Researcher: The target is an Lrp/AsnC family transcriptional regulator from Chloroflexota, possibly just one domain of it: MDNIDLKIIAILQENGRVSNLGIGSSIGISEGTVRRRLKHLLDNKIINIAAIPDLERMGYNASALVGIQTDPDKIESVADRLCELSEIQYVTLTTGSFDIFVWIALPTAKELGVFLREKLGLTPGIRRTETFVSLSTKKPTFSNKNGLESSKLSS

The starting design is a 63-residue minibinder: RRLTFRERFVEVLDRFAEDEDLLVLSMDFDRPYVTFRLGGRYFALYADRRDLDRLYVEEIERR

How does it sit?

Modeller: All structures and binding effects here are computed predictions, not measurements. The binder's first strand pairs with the target's, Leu25 with Thr131 and Met27 with Thr129, followed by Phe29 with Arg127. Its first helix lies against the target's Arg117 and Leu122, with Asp14 forming a salt bridge to Arg117.

Researcher: What does Val24→Pro do in the binder's first strand?

Modeller: Predicted affinity rises, and this mutant becomes the incumbent. Valine touches the target's Arg117 and makes a backbone hydrogen bond to Thr131. Proline gives up that bond but nestles against Gly113, Leu116 and Arg117, a fit that probably outweighs the cost.

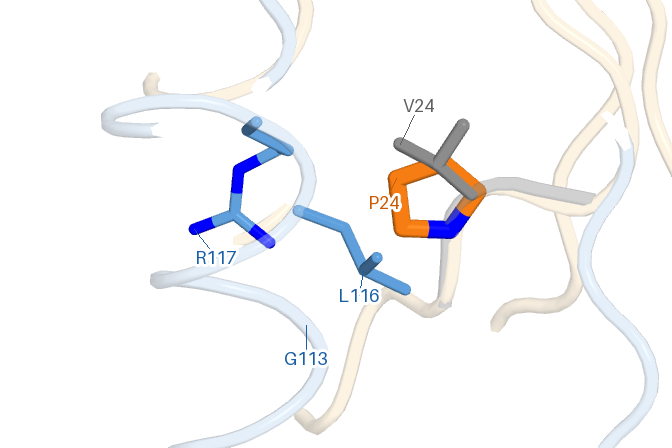
Val24→Pro beside the target's Gly113, Leu116 and Arg117, with the old side chain gray, the new one orange and target residues blue. These views use one predicted model apiece and draw its polar contacts as dashes; the text goes by what most predictions agree on, which may be fewer bonds.

Researcher: And Asp14→Glu + Met27→Ser?

Modeller: A large predicted loss. Glu14 keeps the bridge to the target's Arg117. Ser27 trades methionine's packing on Thr129 for a hydrogen bond, and the binder's Phe29 leaves Gly121. Lost nonpolar bulk may be responsible, though the mutations aren't separated.

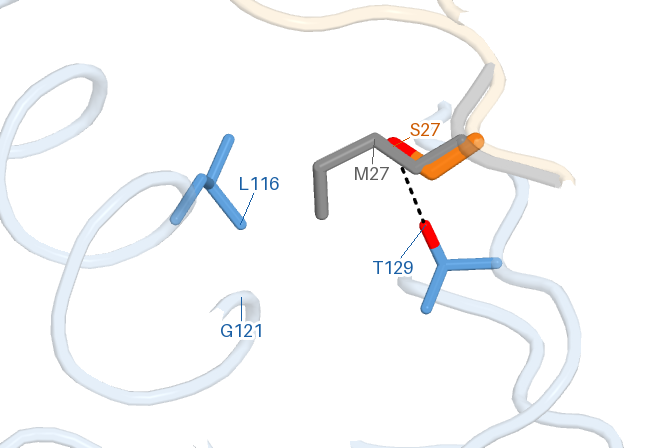
Met27→Ser with the target's Leu116, Gly121 and Thr129.

Researcher: What about Leu22→Thr + Ser26→Asn?

Modeller: The mutant is predicted to bind more weakly. Both strand positions lose a hydrogen bond, Leu22's from its backbone to the target's Arg117 and Ser26's to Glu130. Either could matter.

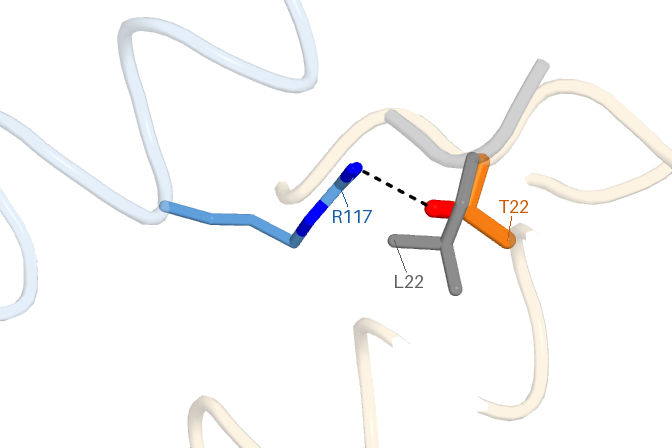
Leu22→Thr near the target's Arg117.

Researcher: How does Asp21→Ile + Leu23→Ile fare?

Modeller: It brings a predicted gain and takes over as incumbent. In the loop, Ile21 keeps aspartate's contact with the target's Lys110 and adds Ala109. Residue 23 shifts from Leu112 and Val133 toward Ala109 too. Together they plausibly give that helix better nonpolar cover.

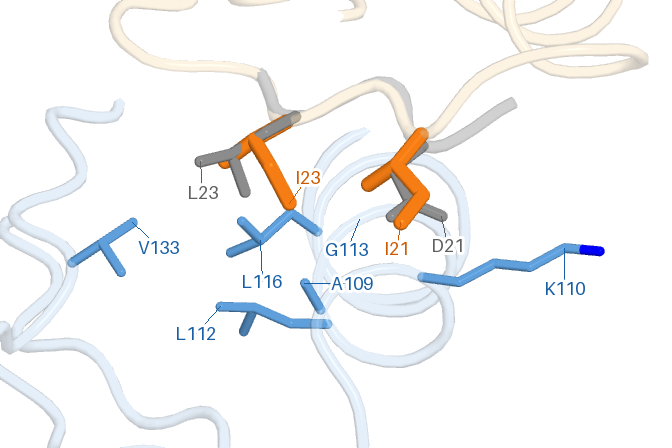
Asp21→Ile + Leu23→Ile with the target's Ala109, Lys110, Leu112 and Val133.

Researcher: In the first helix, Arg6→His + Glu7→Ile?

Modeller: Predicted affinity falls sharply. Arg6 hydrogen-bonds to the target backbone at Gly121, Thr123 and Ile126, whereas the shorter histidine reaches only Gly121 and Leu122. Residue 7 grazes Leu122 either way, so I suspect the lost arginine.

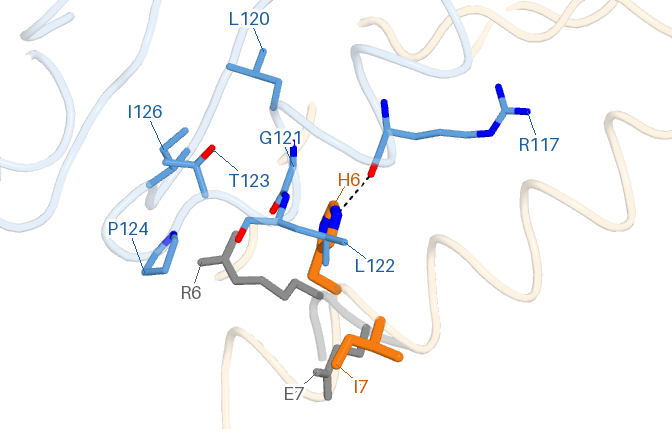
Arg6→His + Glu7→Ile near the target's Gly121, Leu122, Thr123 and Ile126.

Researcher: And Ser26→Arg?

Modeller: Predicted affinity is about unchanged, so the incumbent stays. A hydrogen bond to the target's Glu130 becomes a salt bridge with some packing, apparently an even trade.

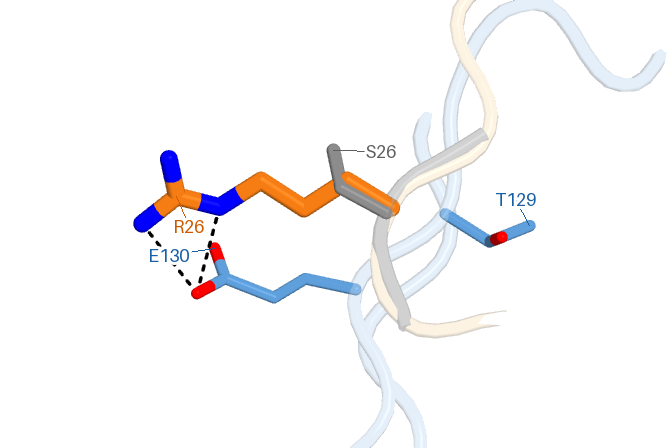
Ser26→Arg beside the target's Thr129 and Glu130.

Researcher: What happens with Leu22→Arg?

Modeller: It is predicted to bind much more weakly. The backbone hydrogen bond to the target's Arg117 disappears, and the binder's Ile21 comes off Ala109 and Lys110. A positive charge near Lys110 and Arg117 may push this segment away.

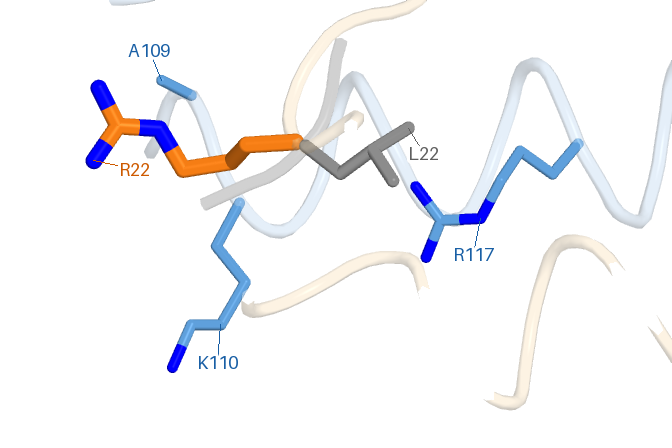
Leu22→Arg with the target's Ala109, Lys110 and Arg117.

Researcher: What about Phe9→Met + Pro32→Asn?

Modeller: That gives a predicted gain and a new incumbent. Phe9 has no stable target contact, while flexible methionine reaches Arg117, although the binder's Val10 slips off it. Residue 32 makes no lasting contact in either form, but an indirect effect remains possible.

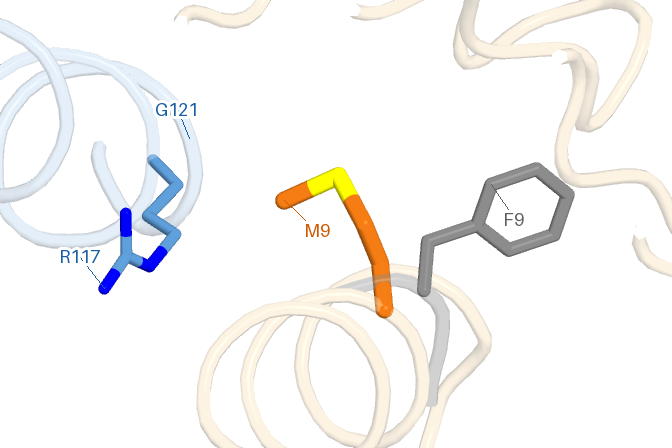
Phe9→Met near the target's Arg117 and Gly121.

Researcher: And Met9→Phe + Leu25→Phe?

Modeller: Predicted affinity falls. Restoring Phe9 removes that position's contact with the target's Arg117. Phe25 still pairs with Thr131, but the binder's Ile23 loses Ala109 and Pro24 loses Gly113. This fits a useful role for methionine without isolating it.

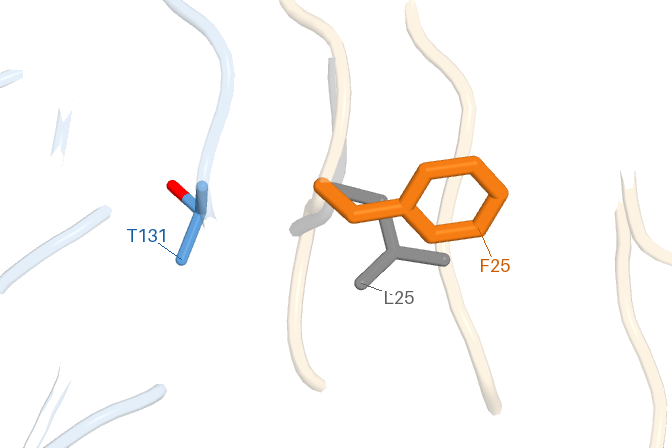
Leu25→Phe opposite the target's Thr131.

Researcher: How about Val10→Asp + Asp30→Glu?

Modeller: A predicted loss, despite Asp10's new salt bridge to the target's Arg117. The binder's Met9 loses that arginine, and a charge now occupies valine's place against the nonpolar Leu122, which may be costly. Glu30 preserves the bridge to Arg127.

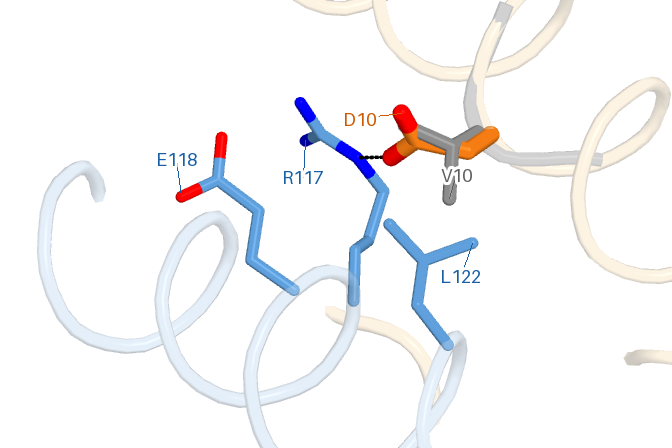
Val10→Asp with the target's Arg117, Glu118 and Leu122.

Researcher: What does Asp14→Arg + Met27→Thr do?

Modeller: This mutant is predicted to bind more weakly. Residue 14 escapes a like charge and bridges to the target's Glu118, but abandons Arg117. Thr27 hydrogen-bonds to Thr129 without methionine's packing there and on Gly121. Either exchange could be to blame.

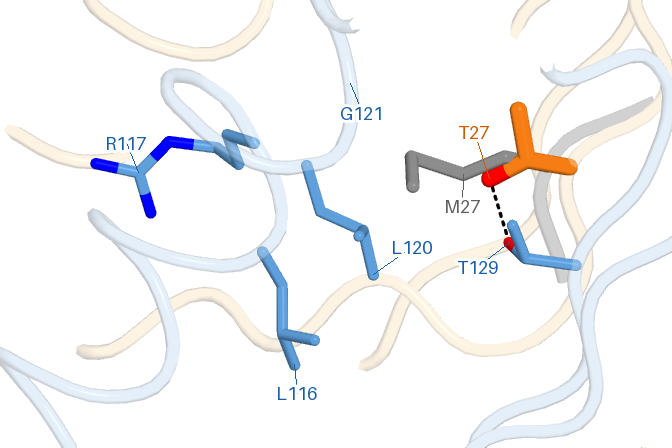
Met27→Thr near the target's Gly121 and Thr129.

Researcher: And Ile23→Gln + Asp30→Glu?

Modeller: Predicted affinity falls. Glutamine replaces packing on the target's Ala109 and Leu112 with a hydrogen bond to the Ala109 backbone, probably poor compensation on a nonpolar patch. Here Glu30 also loses the Arg127 bridge.

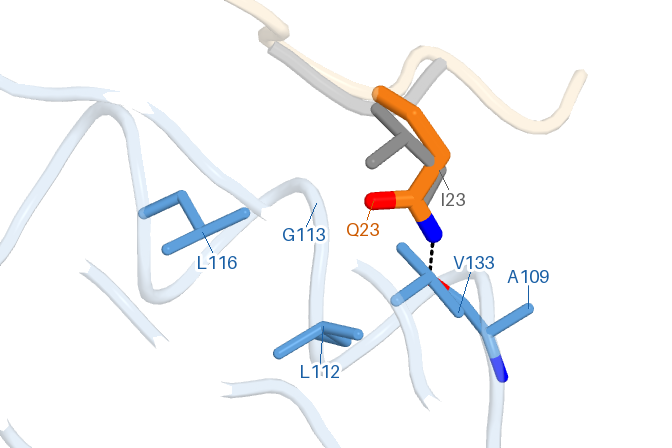
Ile23→Gln with the target's Ala109 and Leu112.

Researcher: What about Ile23→Asn + Asp30→Pro?

Modeller: The pair gives a predicted loss. Asparagine only brushes the target's Ala109 and Gly113, and proline rests on Arg127 with no charge to offer it. Both give something up, so the blame may be shared.

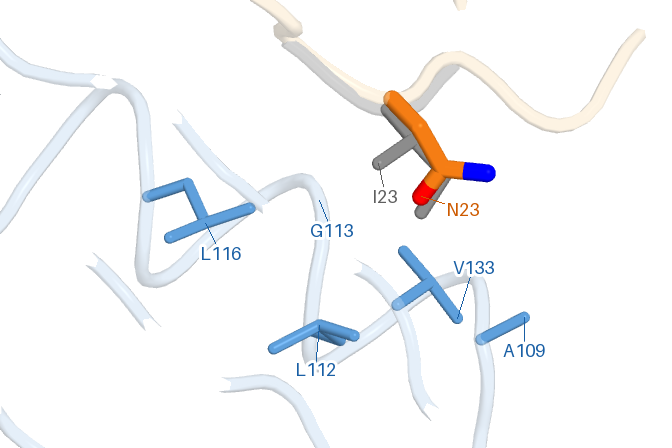
Ile23→Asn near the target's Ala109, Leu112 and Gly113.

Researcher: And Leu25→Val?

Modeller: There is essentially no predicted change, and the incumbent stands. This residue meets the target's Thr131 through its backbone, which valine does equally well.

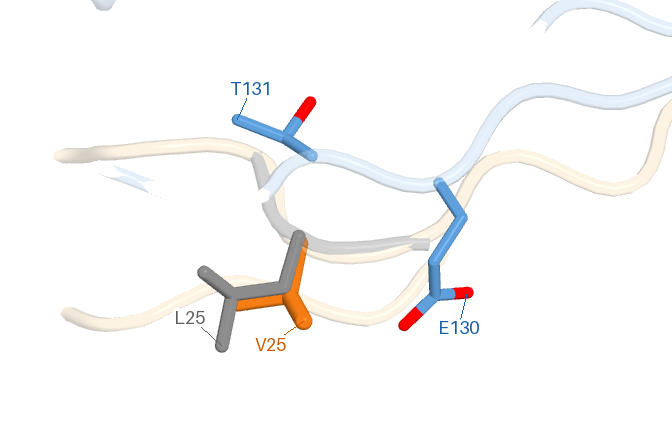
Leu25→Val opposite the target's Glu130 and Thr131.

Researcher: How does Leu13→Ala + Leu22→Arg fare?

Modeller: It is a large predicted loss, with no reliable placement of the binder, so new contacts can't be read. Leu13 normally lies against the target's Arg117, but Leu22→Arg is already damaging alone, leaving alanine's share unclear.

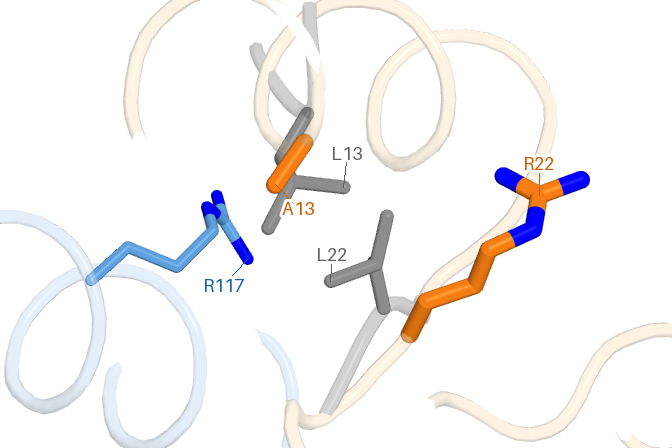
Leu13→Ala + Leu22→Arg near the target's Arg117.

Researcher: What happens with Pro24→Phe?

Modeller: Predicted affinity falls steeply. Phenylalanine touches the target's Leu116 and Arg117 but loses Gly113, and the binder's Met9 and Leu13 both leave Arg117. The ring seems too bulky for a spot that suits compact proline.

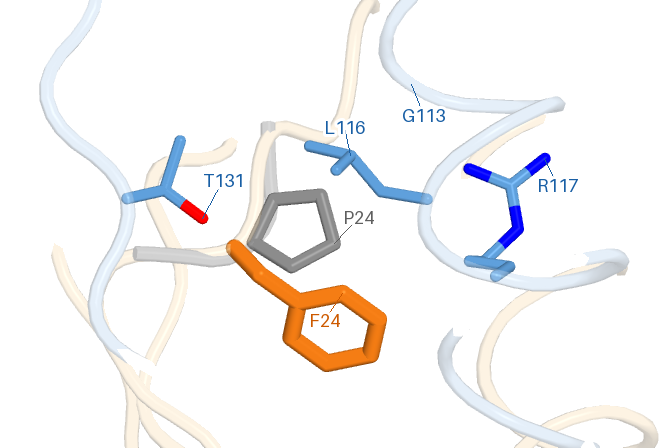
Pro24→Phe with the target's Gly113, Leu116 and Arg117.

Researcher: And Leu22→Ile + Ile23→Leu?

Modeller: It is predicted to bind more weakly. Residue 22 only skims the target either way, while Leu23 keeps Leu112 but swaps Ala109 for Val133. That hints that covering Ala109 matters, though Ile22 could contribute.

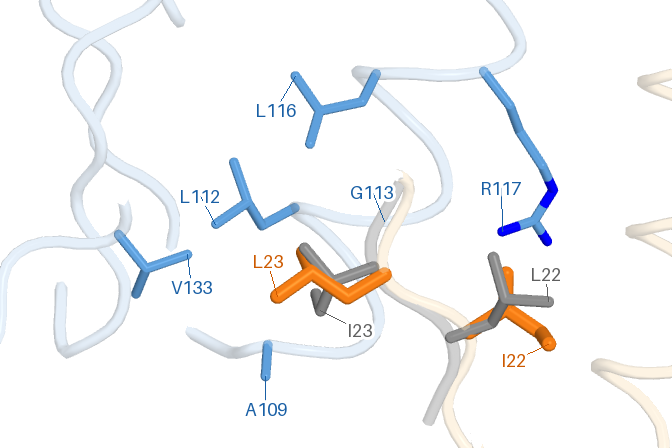
Leu22→Ile + Ile23→Leu with the target's Ala109, Leu112, Arg117 and Val133.

Researcher: What about Ile23→Arg?

Modeller: The predicted loss is large. Arginine leaves the target's Ala109 and Leu112 and touches only Val133. A long, charged side chain appears ill suited to this nonpolar patch.

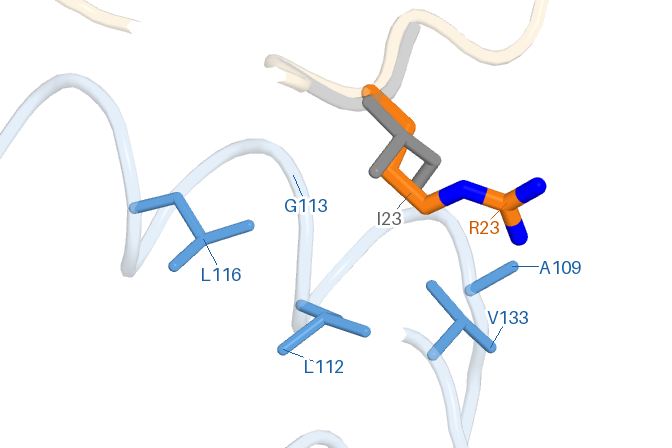
Ile23→Arg near the target's Ala109, Leu112 and Val133.

Researcher: Which design is best overall?

Modeller: The incumbent carrying Phe9→Met + Asp21→Ile + Leu23→Ile + Val24→Pro + Pro32→Asn. It is predicted to bind much more tightly than the starting design, with a confidently modelled interface. Its sequence is: RRLTFRERMVEVLDRFAEDEILIPLSMDFDRNYVTFRLGGRYFALYADRRDLDRLYVEEIERR

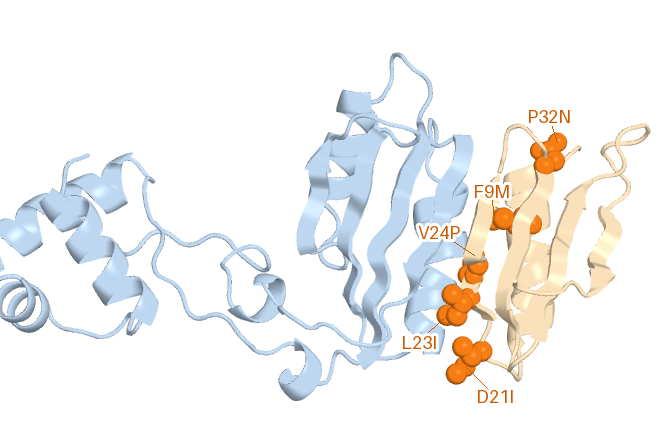
The final complex, with the target pale blue, the binder pale orange and side chains that differ from the start as orange spheres.

Researcher: So what does this target want from a binder?

Modeller: The predictions favor a strand paired with the target's Arg127, Thr129 and Thr131, with nonpolar side chains covering the neighboring helix. That means isoleucines at binder positions 21 and 23 over Ala109, compact proline at 24 against Gly113 and Leu116, and methionine at 27 toward Gly121.

In the binder's helix, they favor Met9, Leu13 and an acidic residue at 14 around the target's Arg117, Val10 on Leu122, and Arg6 reaching the target backbone. Asp30 complements the target's Arg127. Several of these preferences rest on paired mutations and are less certain. Binder position 25 tolerates leucine or valine, and 26 serine or arginine.

The clearest things to avoid are arginine at 22 or 23 and a bulky ring at 24. Mutants that trade nonpolar side chains for polar ones at 10, 23 or 27 also lose predicted affinity, even when they add a hydrogen bond or salt bridge.